# Reading an Interface: A Minibinder on a UspA Domain

A phenylalanine stands on a helix of the target, its ring facing the binder, and two of the binder's three helices meet around it. Much of this lecture concerns what surrounds that ring. The target is a UspA domain-containing protein from Bacillota, a member of the universal stress protein family. Nothing here has been measured in a laboratory: the structures are modelled, and each effect was called from a structure prediction model's own score for the interface.

Target sequence: MVLSYEPSVKSRIMVCITPQKSSRRLVERGAQRAKETNGEFCVVYVNKNSDISQDLKENEVLLELFDMAQKLGGRVSILVGKKISKTLAEFARENNITEIIVGKSLRSALDVILHGDVVNPLKKEAMKNNIRVEVIE

Starting binder, 69 residues: MLTEKERKEIKREIARLAGELEGTKDPKEEKRLNKEIYELLVKLYGIWEPPDPASIEVMAALFYEDANQ

In silico complex, binder last:
Amino acid sequence: MVLSYEPSVKSRIMVCITPQKSSRRLVERGAQRAKETNGEFCVVYVNKNSDISQDLKENEVLLELFDMAQKLGGRVSILVGKKISKTLAEFARENNITEIIVGKSLRSALDVILHGDVVNPLKKEAMKNNIRVEVIE
Amino acid sequence: MLTEKERKEIKREIARLAGELEGTKDPKEEKRLNKEIYELLVKLYGIWEPPDPASIEVMAALFYEDANQ
Repeated sequence: MVLSYEPSVKSRIMVCITPQKSSRRLVERGAQRAKETNGEFCVVYVNKNSDISQDLKENEVLLELFDMAQKLGGRVSILVGKKISKTLAEFARENNITEIIVGKSLRSALDVILHGDVVNPLKKEAMKNNIRVEVIE
Repeated sequence: MLTEKERKEIKREIARLAGELEGTKDPKEEKRLNKEIYELLVKLYGIWEPPDPASIEVMAALFYEDANQ
């Protein structure tokens, strides 16, 4: 029997968060995937404009998630863009992302008007670029 | 790998520079401050690609608010 050795592709994992404590599971999952694949991960947050939220608790949670990501060996990026799904898809393409982790919370009230969720446009871009997408919860 | 002391020092410096950034009207000074803040963010969080100025400004504002509660 001949065993072949397939080349591995180094994983670059994008974890898309919101300023909610429930995003902790996403960060943990991203770190675990990076460990399993001997790759790296980045926690990404999309801000609609250049102003921070007036909700001080949201800002505090966001900073806690960034600190958690850094302590788990990940990187952090804030993106500014009006269309969350498009902004995330562009980041994924530009940064050679191989896996995307999102939660269903990104489909909340922010995306109801679009009659889609952030995930659908992101999955379309991911299929075009062979990117694995994982939706948590 | 950064110690907790080094992380706190970097965060304080980002907050200080954010205050200067908010106060400046000079585009050359704005560009300089954005570059300094970006370099500190790379040390702190290992940013994957240089963010645009809006992204740097958002990060800086978060640290400024946190430091000046």

The ring belongs to target Phe66. In the starting model, binder Tyr45 (helix 2) and Met59 (helix 3) both touch it. Beyond Tyr45, a loop carries binder Trp48 into a site lined by target Arg12, Glu40, Phe41, Cys42, Arg75, Phe91, Asn95 and Ile97. Helix 3 runs along target residues from Asn47 to Leu63, and helix 1 supplies charged side chains near target Asp67 and Lys71. The template is always the best design so far, and each variant is compared with it.

## The greasy face of helix 3

The variant M59L, L62M, F63V makes three hydrophobic replacements on helix 3 and is computed to be neutral, so the template stays as it is. Leu59 keeps Met59's contacts with target Phe66 and Ile78. Met62 gives up target Ile52 but reaches target Leu62 and Ile78, and its backbone hydrogen-bonds to target Asn59. Val63 only grazes target Leu63, which Phe63 had covered more fully. Small gains and losses probably cancel, since every replacement keeps a nonpolar side chain.

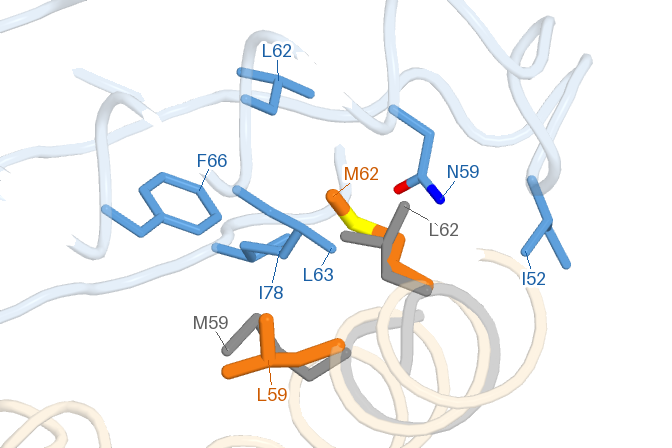
Binder replacements M59L and L62M, with old side chains gray, new ones orange and target residues blue, including Ile52, Asn59, Phe66 and Ile78. These views use one predicted model apiece and draw its polar contacts as dashes; the text counts only contacts that most of the models share.

The next variant combines K11R, S55I and D66F, and a large loss is predicted; the template is kept. In the template, Lys11 forms a salt bridge with target Asp67, the Ser55 side chain hydrogen-bonds to the backbone of target Ile78, and Asp66 rests against target Leu63. The variant's own model is too uncertain to read for contacts. Isoleucine's side chain cannot make serine's hydrogen bond, which may contribute, but the three replacements cannot be separated.

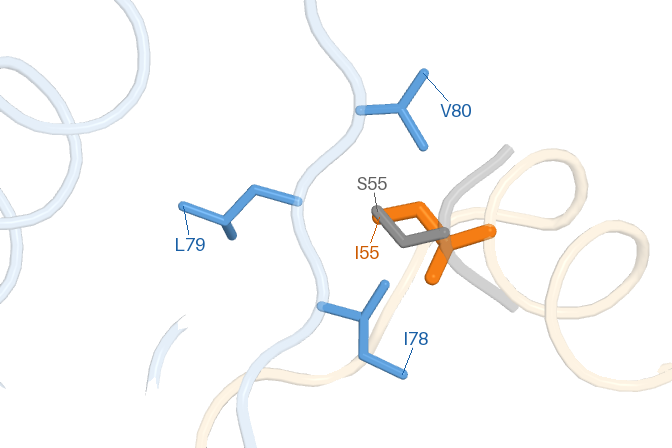
Binder replacement S55I beside target Ile78, Leu79 and Val80.

## Tyr45 and the loop tryptophan

Y45Q, W48F and V58K come together in one variant, which is expected to hurt binding badly, so the template does not change. Tyr45 covers target Phe66, Gln70 and Val76, with hydrogen bonds to Asp67 and, through the backbone, to Val76. Trp48 fills the loop site, and Val58 sits against target Asn47, Ser50 and Ile78. No trustworthy arrangement is modelled for the variant. Putting polar or charged groups where nonpolar contacts were made is a plausible cause, though the blame cannot be divided.

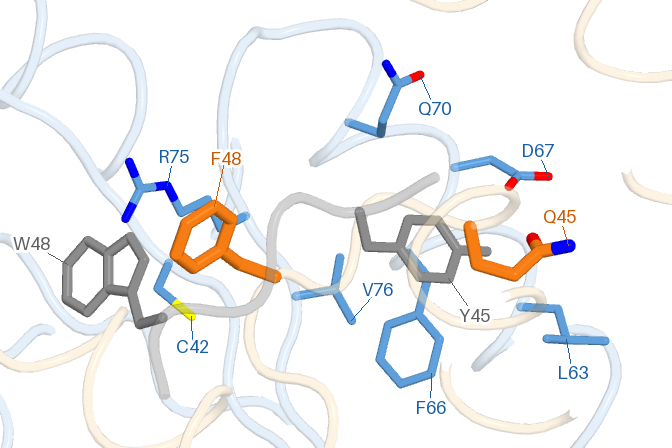
Binder replacements Y45Q and W48F, laid onto the earlier design's pose, near target Cys42, Phe66, Asp67, Gln70 and Val76.

Y45D changes one residue only, and is computed to be strongly unfavorable; the template stands. The tyrosine's contacts are those just described, centered on target Phe66, and the model of the variant gives no dependable placement for Asp45. A small, negatively charged side chain is likely a poor substitute for an aromatic ring here. Because nothing else changes, this loss does belong to position 45.

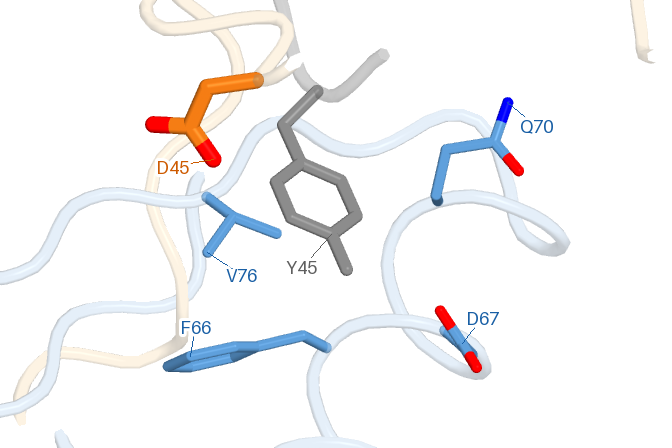
Binder replacement Y45D, laid onto the earlier design's pose, with target Phe66, Asp67, Gln70 and Val76.

## Helix 3 and its neighbor, helix 2

M59F is a single replacement at the center of helix 3, and it is expected to help, so Phe59 joins the template. Met59 touched target Phe66 and Ile78; Phe59 keeps both and adds target Val76. The likely reason is that a larger, aromatic side chain covers more of this nonpolar patch.

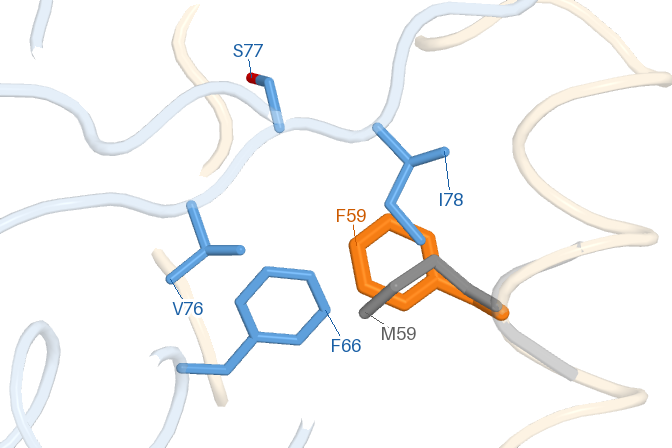
Binder replacement M59F against target Phe66, Val76, Ser77 and Ile78.

K11N, L44N and Y45W are tested together, with a large predicted loss, and the template is retained. Lys11 holds its salt bridge to target Asp67, Leu44 lies at the fringe near target Gln70, and Tyr45 still covers Phe66, Gln70 and Val76. None of the new side chains can be placed with confidence. Asparagine carries no charge to pair with Asp67, which may matter. Tryptophan at 45 keeps the aromatic character, but this combination neither clears nor condemns it.

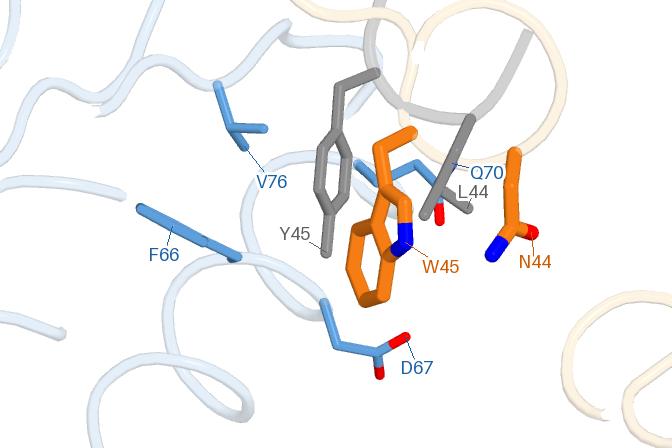
Binder replacements Y45W and L44N near target Phe66, Asp67, Gln70 and Val76.

D66K reverses a charge near the end of helix 3. A gain is predicted, and Lys66 enters the template. Asp66 lay against target Leu63; Lys66 still does, and also forms a salt bridge with target Glu60. Attraction between opposite charges, where the old side chain shared Glu60's negative charge, is the probable explanation.

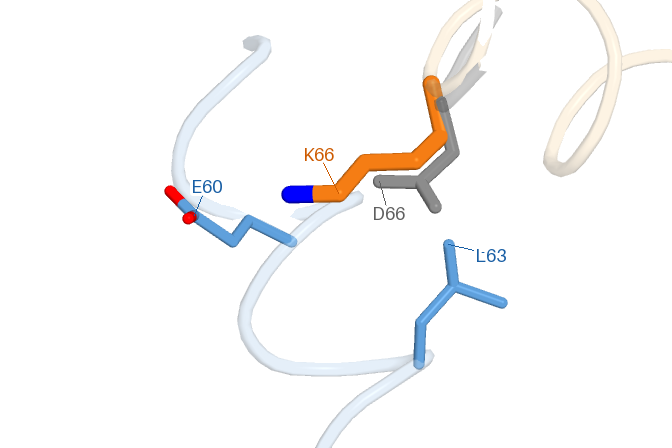
Binder replacement D66K with target Glu60 and Leu63.

L62I exchanges one hydrophobic residue for another of the same size, and it is computed to be unfavorable, so Leu62 remains in the template. Leu62 touches target Ile52, Asn59 and Leu63, whereas Ile62 loses Ile52. Nearby, binder Val58 loses target Ser50 and binder Glu65 loses Ile52. Isoleucine branches closer to the backbone, so its shape probably suits this spot less well, even though its greasiness is similar.

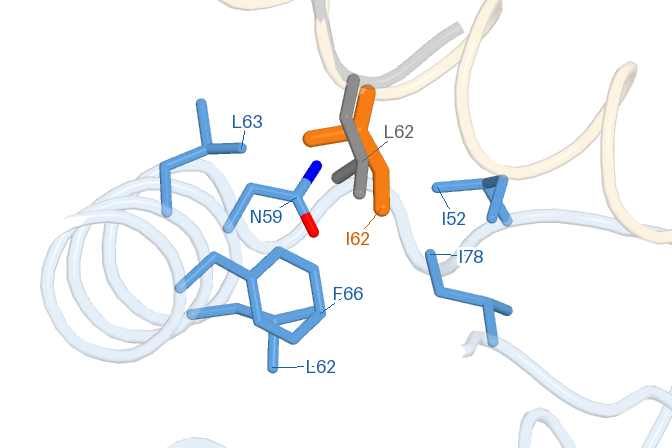
Binder replacement L62I among target Ile52, Asn59, Leu62, Leu63, Phe66 and Ile78.

S55A removes a hydroxyl group from helix 3, with no real change predicted; the template keeps Ser55. The serine side chain's hydrogen bond to the backbone of target Ile78 disappears, while Ala55 settles against Ile78 itself. That contact may make up for the lost bond. The result also makes it unlikely that losing this bond alone accounts for the collapse of the earlier variant containing S55I.

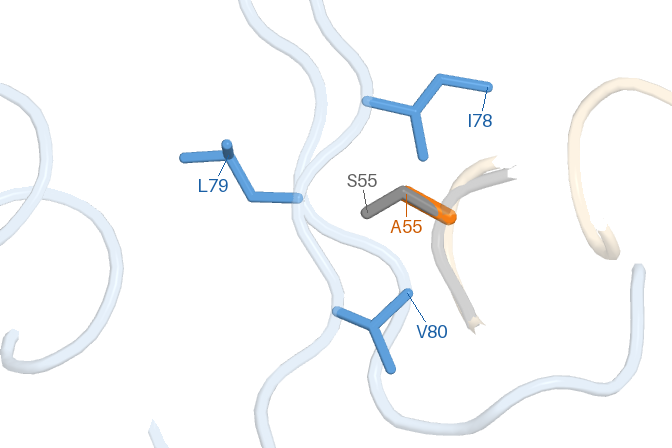
Binder replacement S55A beside target Ile78, Leu79 and Val80.

## Helix 1, the loop and the central tyrosine

R7W, W48A and Q69V form the next variant, and it is expected to hurt severely; the template is unchanged. Arg7 has a salt bridge with target Asp67 and a hydrogen bond to Gln70, and Trp7 still lies against both, as well as Lys71. Residue 69 merely skims target Leu56 before and after. At 48 the change is drastic: Trp48's broad contacts shrink to a light brush with target Arg75, Val76 and Ser77. Salt bridges from binder Glu4 and Lys66 vanish too. Alanine is probably too small to fill the tryptophan's site, but the variant does not isolate that effect.

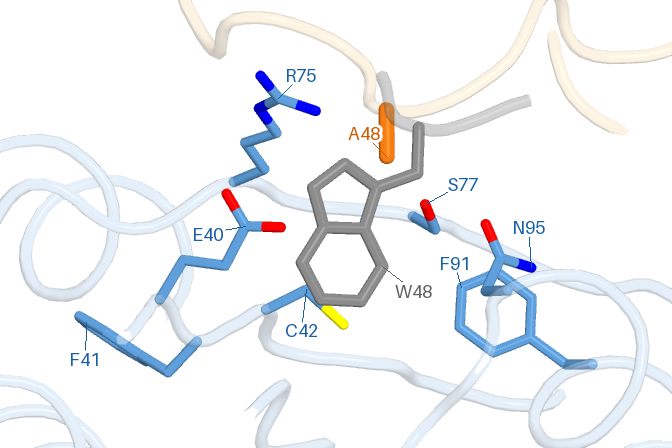
Binder replacement W48A with target Glu40, Phe41, Cys42, Arg75, Ser77, Phe91 and Asn95.

E4D, Y45I and A61S are combined next, for another large predicted loss, and the template holds. Asp4 no longer maintains Glu4's salt bridge with target Lys71. Ser61 keeps Ala61's contact with Ile52. Ile45 retains only Val76, losing Phe66, Gln70 and the tyrosine's hydrogen bonds. Isoleucine is nonpolar but has no ring, which may be why it falls short, although the other replacements share the variant.

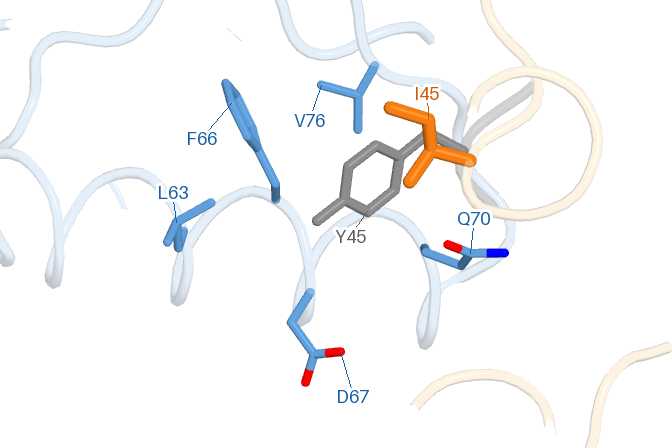
Binder replacement Y45I near target Leu63, Phe66, Asp67, Gln70 and Val76.

## The loop edge and the Asn47 to Ile52 stretch

I47V, E49I and V58I are tried as a set and come out level with the template, which therefore stays. Val47's backbone hydrogen-bonds to target Arg75, where Ile47 had only glancing contacts. Ile49 still meets target Phe91 and no longer places a negative charge near target Glu94. Ile58 keeps Val58's contacts with Asn47, Ser50 and Ile78 and adds Asp51 and Ile52. These changes look favorable on paper, and the contacts do not explain why no gain follows.

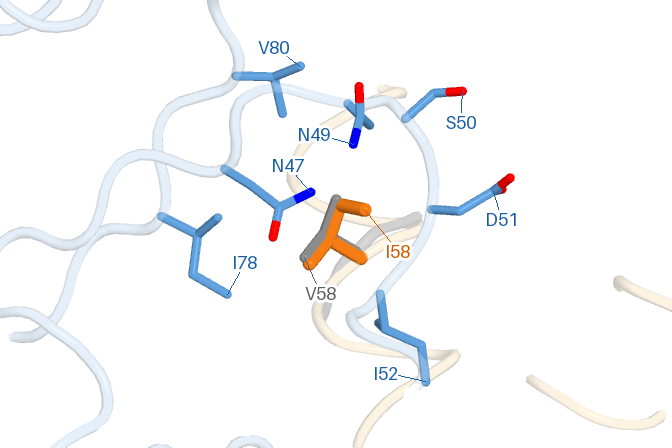
Binder replacement V58I with target Asn47, Asn49, Ser50, Asp51, Ile52, Ile78 and Val80.

E4L removes a charge from helix 1, and its predicted effect is negligible; Glu4 stays in the template. The salt bridge to target Lys71 is lost, and Leu4 finds no lasting partner on the target. This bridge is evidently worth little in the model, perhaps because an isolated charge pair at the rim adds little to the rest of the interface.

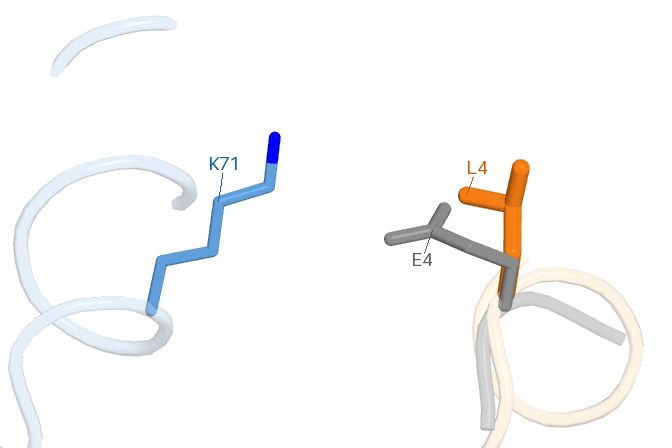
Binder replacement E4L beside target Lys71.

R7L, V58I and A61Q arrive together and are computed to be favorable, so all three pass into the template. Leu7 rests on target Gln70 but gives up Arg7's salt bridge with Asp67, and Glu4's bridge to Lys71 goes as well. Ile58 again adds target Asp51 and Ile52. Gln61 keeps Ala61's contact with Ile52, while its side chain hydrogen-bonds to the backbone of Ser50 and Ile52. Extra contact along this stretch may outweigh the lost charge pairs, but the variant cannot say which replacement matters.

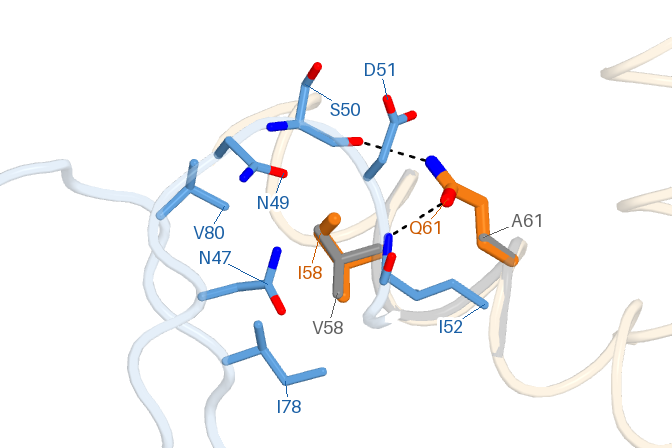
Binder replacements V58I and A61Q around target Asn47, Asn49, Ser50, Asp51, Ile52, Ile78 and Val80.

Q61A undoes one of those three replacements and is computed to be neutral; the template keeps Gln61. Ala61 still touches target Ile52 but lacks the hydrogen bonds to the backbone of Ser50 and Ile52. Those bonds therefore seem to add little. The preceding gain more likely rests on Leu7, Ile58 or both, though which one remains open.

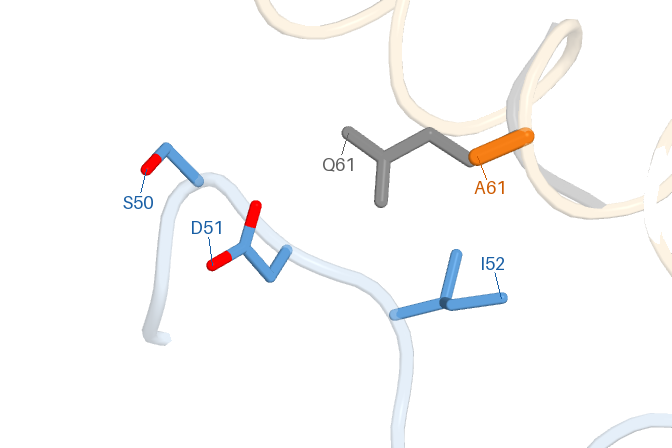
Binder replacement Q61A with target Ser50, Asp51 and Ile52.

## The loop site and helix 3 together

W48R, F59L and E65D make up this variant, and a large loss is predicted, leaving the template as it was. Trp48 occupies the loop site and now also hydrogen-bonds to target Glu40. Phe59 covers Phe66, Val76 and Ile78, and Glu65 touches Ile52, Leu56 and Asn59, with a hydrogen bond to Asn59. The model offers no reliable contacts for the replacements. Arginine would bring positive charge toward target Arg12 and Arg75, a likely handicap, but the three effects stay entangled.

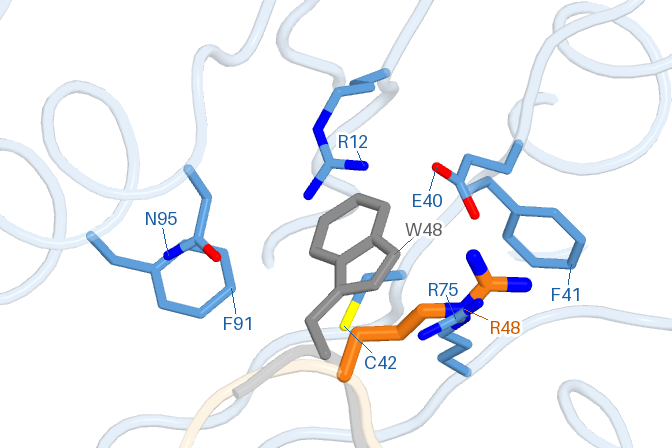
Binder replacement W48R, laid onto the earlier design's pose, with target Arg12, Glu40, Phe41, Cys42, Arg75, Phe91 and Asn95.

## The finished binder

The best design overall is the template carrying R7L, V58I, M59F, A61Q and D66K. It is computed to be far more favorable than the starting binder, and its modelled interface is confident. Lys66 still lies against target Leu63, though its salt bridge to Glu60 is absent from this final model.

Final binder: MLTEKELKEIKREIARLAGELEGTKDPKEEKRLNKEIYELLVKLYGIWEPPDPASIEIFAQLFYEKANQ

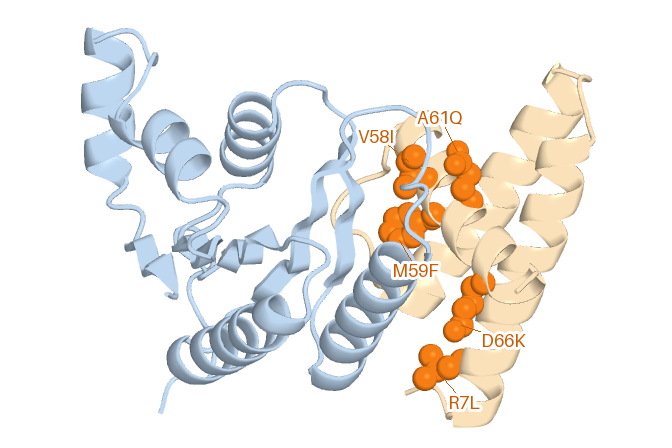
The whole final complex, target pale blue and binder pale orange, with the side chains that differ from the start as orange spheres.

## What this target wants from a binder

The predictions favor an aromatic residue at binder position 45, over target Phe66, Gln70 and Val76. Tyrosine is the safe choice: aspartate alone is heavily penalized, glutamine and isoleucine appear only in failing combinations, and tryptophan is unresolved. Position 48 calls for a large aromatic side chain in the loop site. Every variant that replaces Trp48 fares far worse, but always with other changes present, so its importance is strongly suggested, not isolated.

On helix 3, position 59 favors phenylalanine over methionine, against target Phe66, Val76 and Ile78. Position 62 favors leucine over isoleucine, with methionine tolerated in company. Position 58 suits a nonpolar side chain; isoleucine reaches further than valine, but its benefit is unproven. At position 66, lysine is preferred to aspartate near target Glu60.

Elsewhere there is more freedom. Serine or alanine serves at 55, glutamine or alanine at 61, and the charge at position 4 is dispensable. Leucine is acceptable at 7, while Lys11's pairing with Asp67 is reasonable to keep but never tested alone. Above all, avoid acidic groups over Phe66, and be wary of shrinking or charging the side chain in the loop site.